# Substitutions in a minibinder against a MazF family protein

The target is a protein from a MazF family toxin-antitoxin system of Enterococcaceae. Its binding site spans several strands and their adjoining loops, offering both hydrophobic side chains and exposed backbone.

Target sequence: MNSHDVFLIYIPFNDGSGGETRPAIAIRVRSRGSFLILPITSKYENKSKAIKKRYYEIKDLDSAGLNKKSWVDTGNRFELKSNFNPYRVIGHFSEEDIIGLSKMI

Starting 93-residue minibinder: MSKEDKKKAEKLIEMAKNAKTKEELEKTAEELKELIKKNNIPYLDPDEFLDSVSKQMGGLSEEKRFKLKKKTILSMIYTTPFFPDYDFKDYLQ

Folding the sequences together gives this model.
Amino acid sequence: MNSHDVFLIYIPFNDGSGGETRPAIAIRVRSRGSFLILPITSKYENKSKAIKKRYYEIKDLDSAGLNKKSWVDTGNRFELKSNFNPYRVIGHFSEEDIIGLSKMI
Amino acid sequence: MSKEDKKKAEKLIEMAKNAKTKEELEKTAEELKELIKKNNIPYLDPDEFLDSVSKQMGGLSEEKRFKLKKKTILSMIYTTPFFPDYDFKDYLQ
């Protein structure tokens, strides 16, 4: 698993009633020896202004392995140990998206 | 990866779906761990993931944690190379 890889993981709904397997981005946190996991969503239009402020719009979808307009939910953060790597990697963020996302986290 | 190991992965799907107790689900998780280690597949500890989920959500009841662990284990099995054609919705190219 490399920093800024896009992979599939089970993401619980915010109310804990269930979830679904969705794309997420892993960002290495060297100071803690961990990965920060942020979910990716295609559902933006019906979100509140406060929620939309936390969403980063992905510019290079092809590099990320995504086939439709998508956002990183920077407000829904999970952390896993750096030896984690059991999942299907579907893509990797472009340099533009690495830089853009870093401004919001 | 062998036909035998793929059949074990399929059996683990049924074991996870049918698990009714923490002990049954833990047995499934341990057998999955051994299968993926045998095949040089990296392992995610589902309890580590659920601890992170619990922290993010301000806690999880025992019932919610059990249901989420079952779904996490199923997702782990389906994301292995044993199921290369598994459809994860229309996000994929």

Initially, binder helix 3 lies against target Pro12, Phe78 and Leu80, helix 4 crosses target Tyr10, and helix 5 reaches target Leu8 and Pro23. All structures and binding outcomes here are computed, not measured. Each candidate is compared with its parent sequence, the best design up to that point.

## 1. P42N + S52K

P42N + S52K is inferior by the score, so the parent sequence stays. Binder Pro42 rests against target Asn85 and Pro86, while binder Ser52 hydrogen-bonds to the backbone of target Glu79. The candidate has no reliable pose. Losing proline's rigidity or crowding helix 3 with lysine could be responsible.

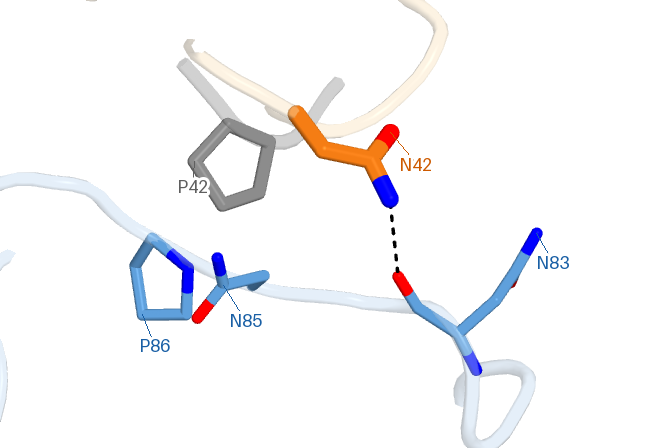
P42N near target Asn85 and Pro86, with the old side chain gray, the new one orange and target residues blue. Each close-up shows one of several predicted models, with close polar atoms joined by dashes; the text follows the consensus of the predictions, so the two can differ.

## 2. L44I + S52T

L44I + S52T is predicted to be deleterious and is dropped. Binder Leu44 reaches from a loop to target Leu80 and Phe84. Both substitutions add a branch next to the backbone, which may fit poorly there or beside target Glu79, but the modelled complex is too uncertain to tell.

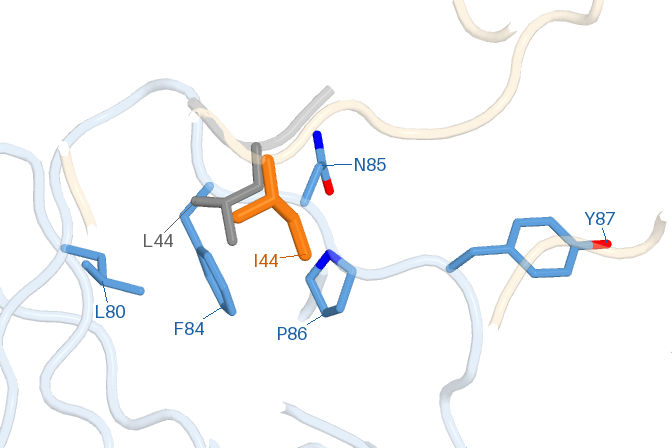
L44I beside target Leu80, Phe84 and Tyr87.

## 3. T72V

T72V is superior by the score and joins the parent sequence. On binder helix 4, threonine only grazes target Tyr10, whereas valine packs against it. Exchanging a hydroxyl for a methyl probably gives the ring a better nonpolar partner of similar size. Elsewhere, binder Tyr91 gains contact with target Leu66, and binder Leu68 loses target Pro12.

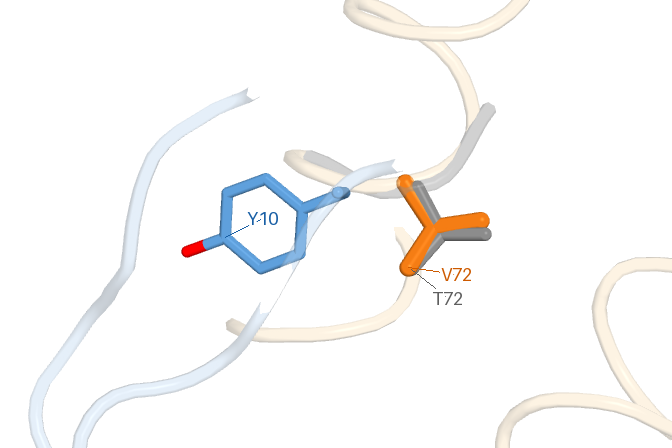
T72V next to target Tyr10.

## 4. K71V + T80D

By the score, K71V + T80D is far inferior, and it is discarded. In the parent sequence, binder Lys71 lies against target Tyr10, and binder Thr80 touches target Tyr87 while making a backbone hydrogen bond to target Arg88. The candidate cannot be placed with confidence. Valine's shape or aspartate's charge beside an aromatic ring might each be costly.

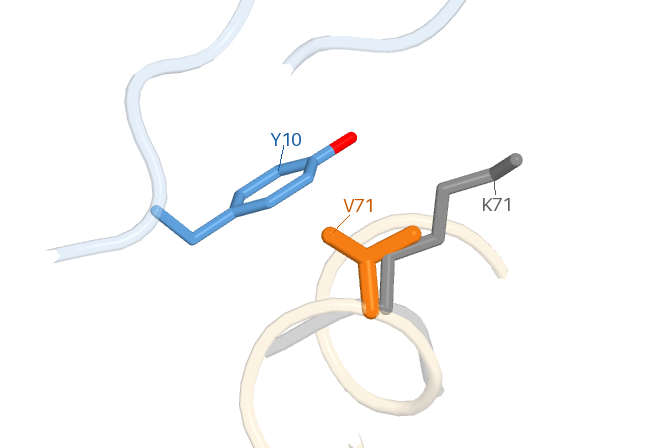
K71V near target Tyr10, with the candidate laid onto the earlier pose.

## 5. V72A + T80V

V72A + T80V is predicted to be strongly deleterious and is not kept. No dependable pose emerges. Alanine presumably gives up binder Val72's packing on target Tyr10, while valine removes the binder loop's hydroxyl near target Tyr87. Their effects cannot be separated.

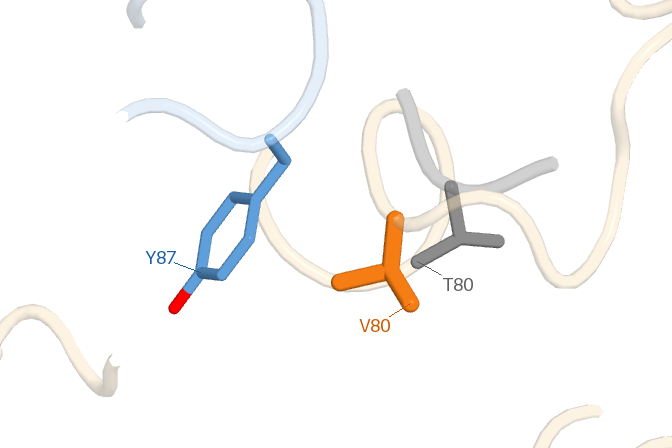
T80V beside target Tyr87.

## 6. K71I

K71I is far inferior by the score, leaving the parent sequence unchanged. This single substitution is enough to make the pose uncertain. Hydrophobicity alone seems insufficient beside target Tyr10: lysine offers a flexible chain with a polar tip, while isoleucine is branched and wholly nonpolar.

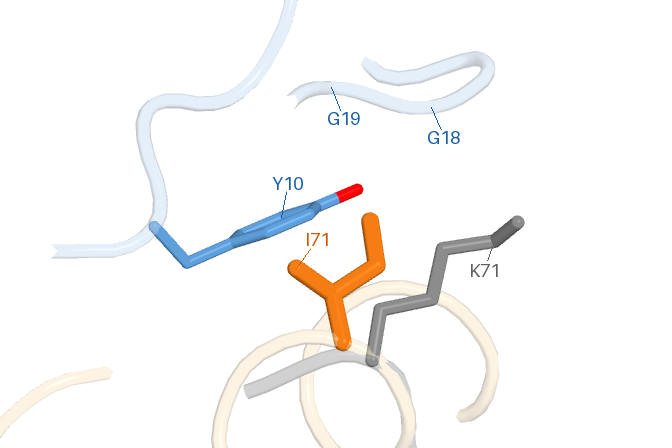
K71I overlaid on the earlier pose, with target Tyr10, Gly18 and Gly19.

## 7. F49D + P84D

The prediction for F49D + P84D is strongly deleterious, and neither is retained. Binder Phe49 covers target Ile9, Pro12 and Leu80, whereas binder Pro84 only brushes target Arg88. Putting a charge into that hydrophobic patch is the likelier problem, though the paired change and the lack of a trustworthy pose leave this open.

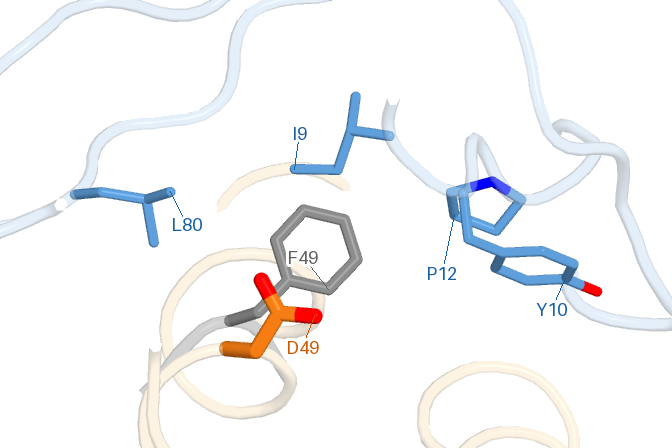
F49D laid onto the earlier pose among target Ile9, Tyr10, Pro12 and Leu80.

## 8. M76Q + F88Y

M76Q + F88Y is predicted to be neutral, so the parent sequence stands. Binder Gln76 meets target Tyr87, where the parent's methionine has no consistent contact, and binder Thr79 also reaches that ring. Binder Tyr88 keeps target Leu8 but loses target Thr21, and binder Gln56 loses its hydrogen bond to target Asn76. Gains and losses may cancel.

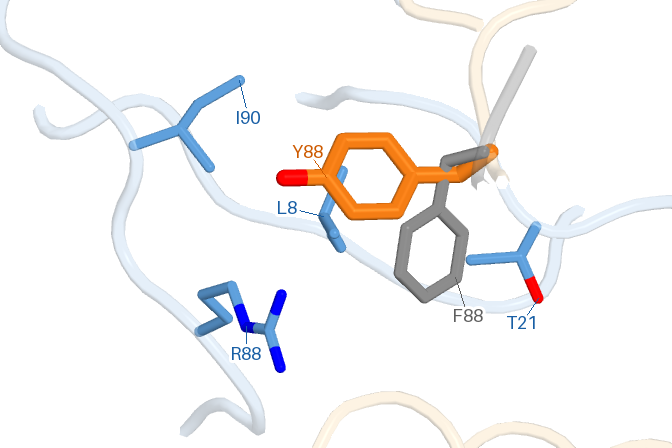
F88Y with target Leu8, Thr21, Arg88 and Ile90.

## 9. L68N + K71Q

L68N + K71Q is predicted to be beneficial, and both are carried forward. Binder Leu68 simply packs against target Tyr10 and Gly18. Asparagine still touches Tyr10 and adds hydrogen bonds to it and to the backbone of target Gly16, while binder Gln71 preserves lysine's contact with the ring.

An amide plausibly suits this spot, where a tyrosine and a glycine-rich loop offer polar partners, although neither substitution is tested alone. Farther away, binder Pro42 gains a backbone hydrogen bond to target Tyr87, and binder Thr79 loses one to target Arg88.

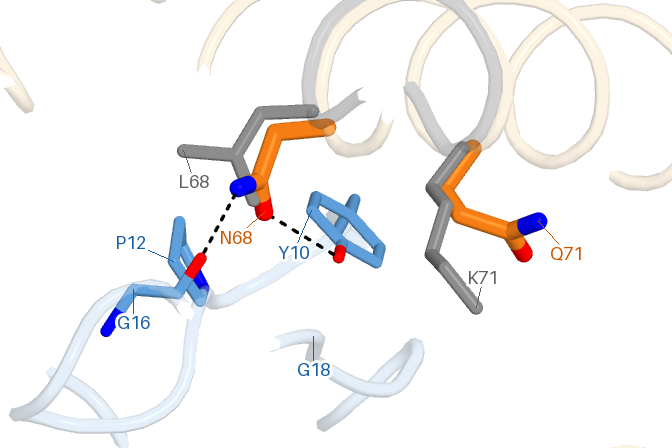
L68N + K71Q around target Tyr10, Pro12, Gly16 and Gly18.

## 10. P84A + Y86W

P84A + Y86W is about level by the score and is not adopted. Binder Ala84, like proline, hardly reaches target Arg88. Binder Trp86 keeps tyrosine's backbone hydrogen bond to that arginine and adds packing on target Thr21, an extra contact that brings no evident gain.

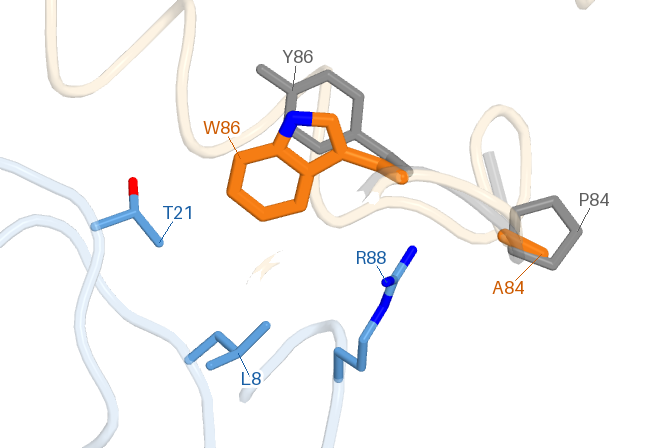
P84A + Y86W near target Leu8, Thr21 and Arg88.

## 11. K8E + S52A

K8E + S52A is superior by the score and becomes the parent sequence. Binder position 8, on helix 1, has no lasting target contact with either side chain. Binder Ala52 trades serine's hydrogen bond for glancing contact with target Phe78, Glu79 and Leu80, and binder Thr79 regains its backbone bond to target Arg88. These contacts do not clearly explain the result; alanine's helix preference or the altered charge may contribute.

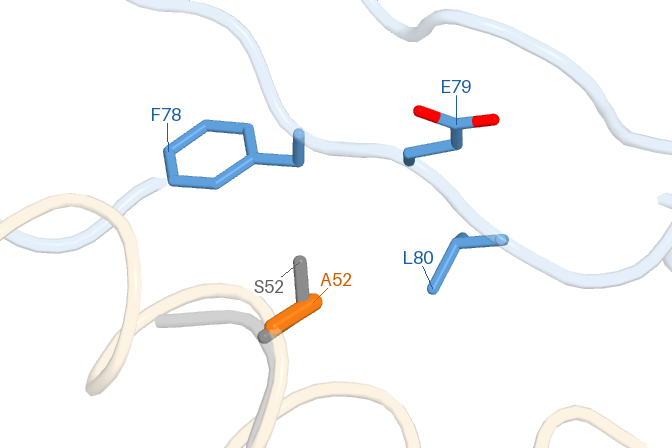
S52A facing target Phe78, Glu79 and Leu80.

## 12. Q71I + D90S

Q71I + D90S is predicted to be strongly deleterious and is set aside. Binder Ile71 still touches target Tyr10, and binder Ser90 makes a backbone hydrogen bond to target Lys68, which aspartate only skims. Binder Phe49, however, loses target Pro12. The local contacts explain little, but the earlier K71I result casts suspicion on isoleucine.

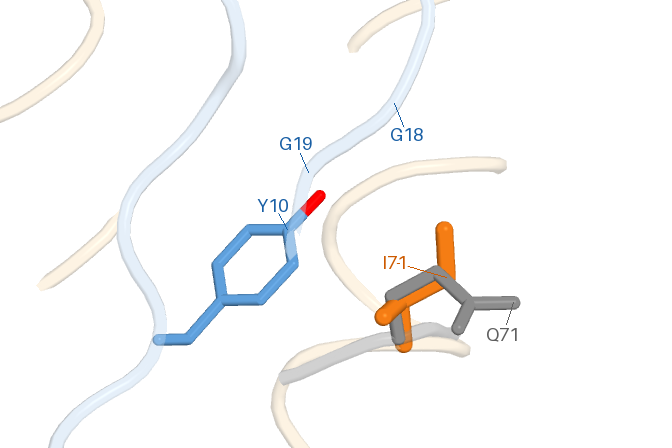
Q71I beside target Tyr10, Gly18 and Gly19.

## 13. N68L + P84W

By the score, N68L + P84W is far inferior, and the parent sequence remains. Restoring binder Leu68 removes the hydrogen bonds to target Tyr10 and Gly16, and binder Phe49 loses target Tyr10 and Pro12. Binder Trp84 gains packing and a backbone hydrogen bond with target Arg88. The outcome fits a preference for asparagine at binder position 68, though tryptophan may carry its own cost.

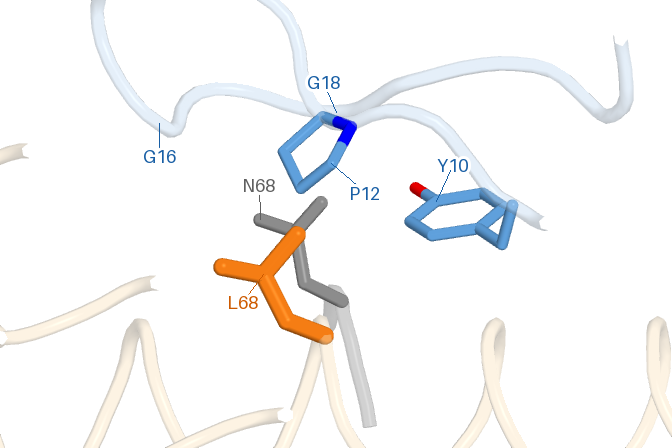
N68L with target Tyr10, Pro12, Gly16 and Gly18.

## 14. M57L + S75Y

M57L + S75Y is predicted to be highly deleterious and is rejected. Binder Met57 lies along target Asn14, Asp15 and Gly16, whereas leucine only grazes target Pro12. Binder Tyr75 replaces serine's hydrogen bond to target Thr21 with packing. The pose shifts, and binder Ile36, Ile41 and Pro42 lose contacts with target Tyr87. Tyrosine's bulk, leucine's shorter reach or both may displace the binder.

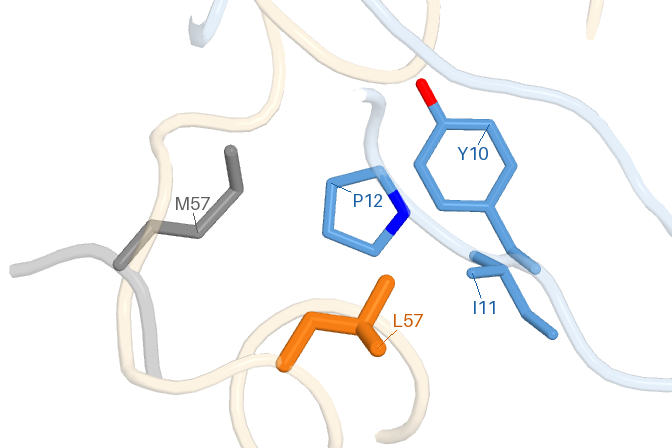
M57L near target Tyr10, Ile11 and Pro12, with the old binder laid onto the new pose.

## 15. F49Y + F88Y

F49Y + F88Y is superior by the score, and both enter the parent sequence. Binder Tyr49 keeps target Ile9, Tyr10 and Leu80, exchanges target Pro12 for Phe78, and hydrogen-bonds to the backbone of target Tyr10. Binder Tyr88 keeps target Leu8 and trades target Thr21 for Ile90.

Tyrosine at binder position 49 can cover the hydrophobic patch while satisfying a backbone polar group. That is a plausible source of the gain, since F88Y also appears in a neutral pair, but neither substitution is isolated.

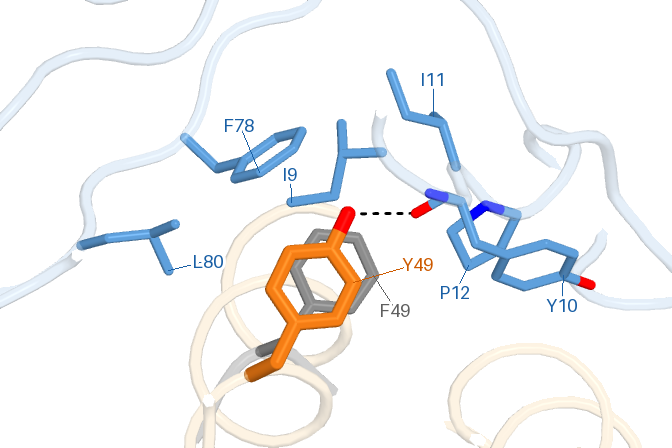
F49Y among target Ile9, Tyr10, Pro12, Phe78 and Leu80.

## 16. Y49M

Y49M is predicted to be strongly deleterious, so tyrosine stays. Binder Met49 still touches target Ile9, Tyr10 and Leu80 but loses target Phe78 and the backbone hydrogen bond. Binder Val53 also loses that phenylalanine. New hydrogen bonds from binder Gln71 to target Tyr10 and Gly19 do not compensate, suggesting that a flexible hydrophobic chain cannot replace the ring and its hydroxyl.

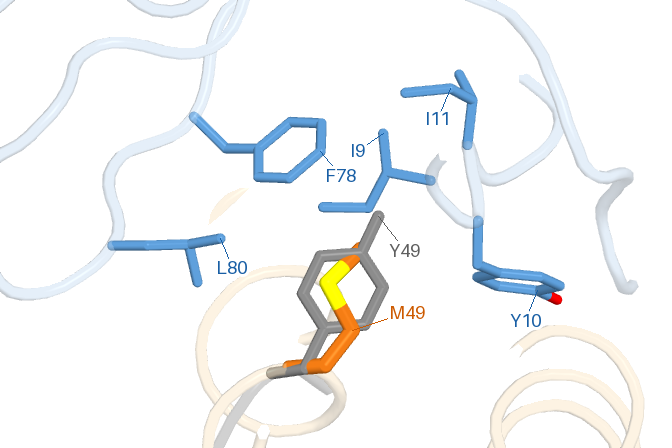
Y49M among target Ile9, Tyr10, Phe78 and Leu80.

## The final design and what the predictions favor

Candidate 15 is the best overall, far superior to the start by the score and with a confidently predicted interface. It carries K8E + F49Y + S52A + L68N + K71Q + T72V + F88Y.

Final sequence: MSKEDKKEAEKLIEMAKNAKTKEELEKTAEELKELIKKNNIPYLDPDEYLDAVSKQMGGLSEEKRFKNKKQVILSMIYTTPFFPDYDYKDYLQ

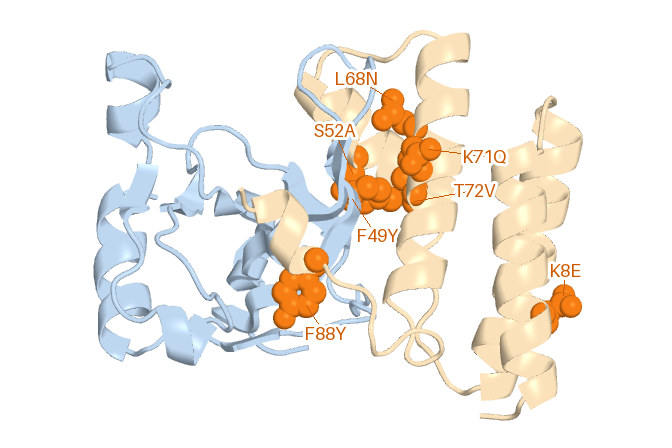
The final complex, with the target pale blue, the binder pale orange and side chains that differ from the start as orange spheres.

The predictions favor surrounding target Tyr10 with mixed chemistry: a hydrogen-bonding amide at binder position 68, a flexible, polar-tipped chain at 71 and a compact hydrophobe at 72. Over target Ile9, Phe78 and Leu80, they favor an aromatic ring at binder position 49, preferably tyrosine.

Around this core, the preferred binder has Pro42, Leu44 and Thr80 along the target's Phe84 to Arg88 loop, Met57 near target Asn14, Tyr88 on target Leu8, and small residues at 52 and 75. That evidence is less direct because it comes from paired substitutions.

On the binder, the predictions most clearly disfavor isoleucine at 71 and methionine at 49. More tentatively, they argue against valine at 71, aspartate at 49 or 80, and bulk at 75.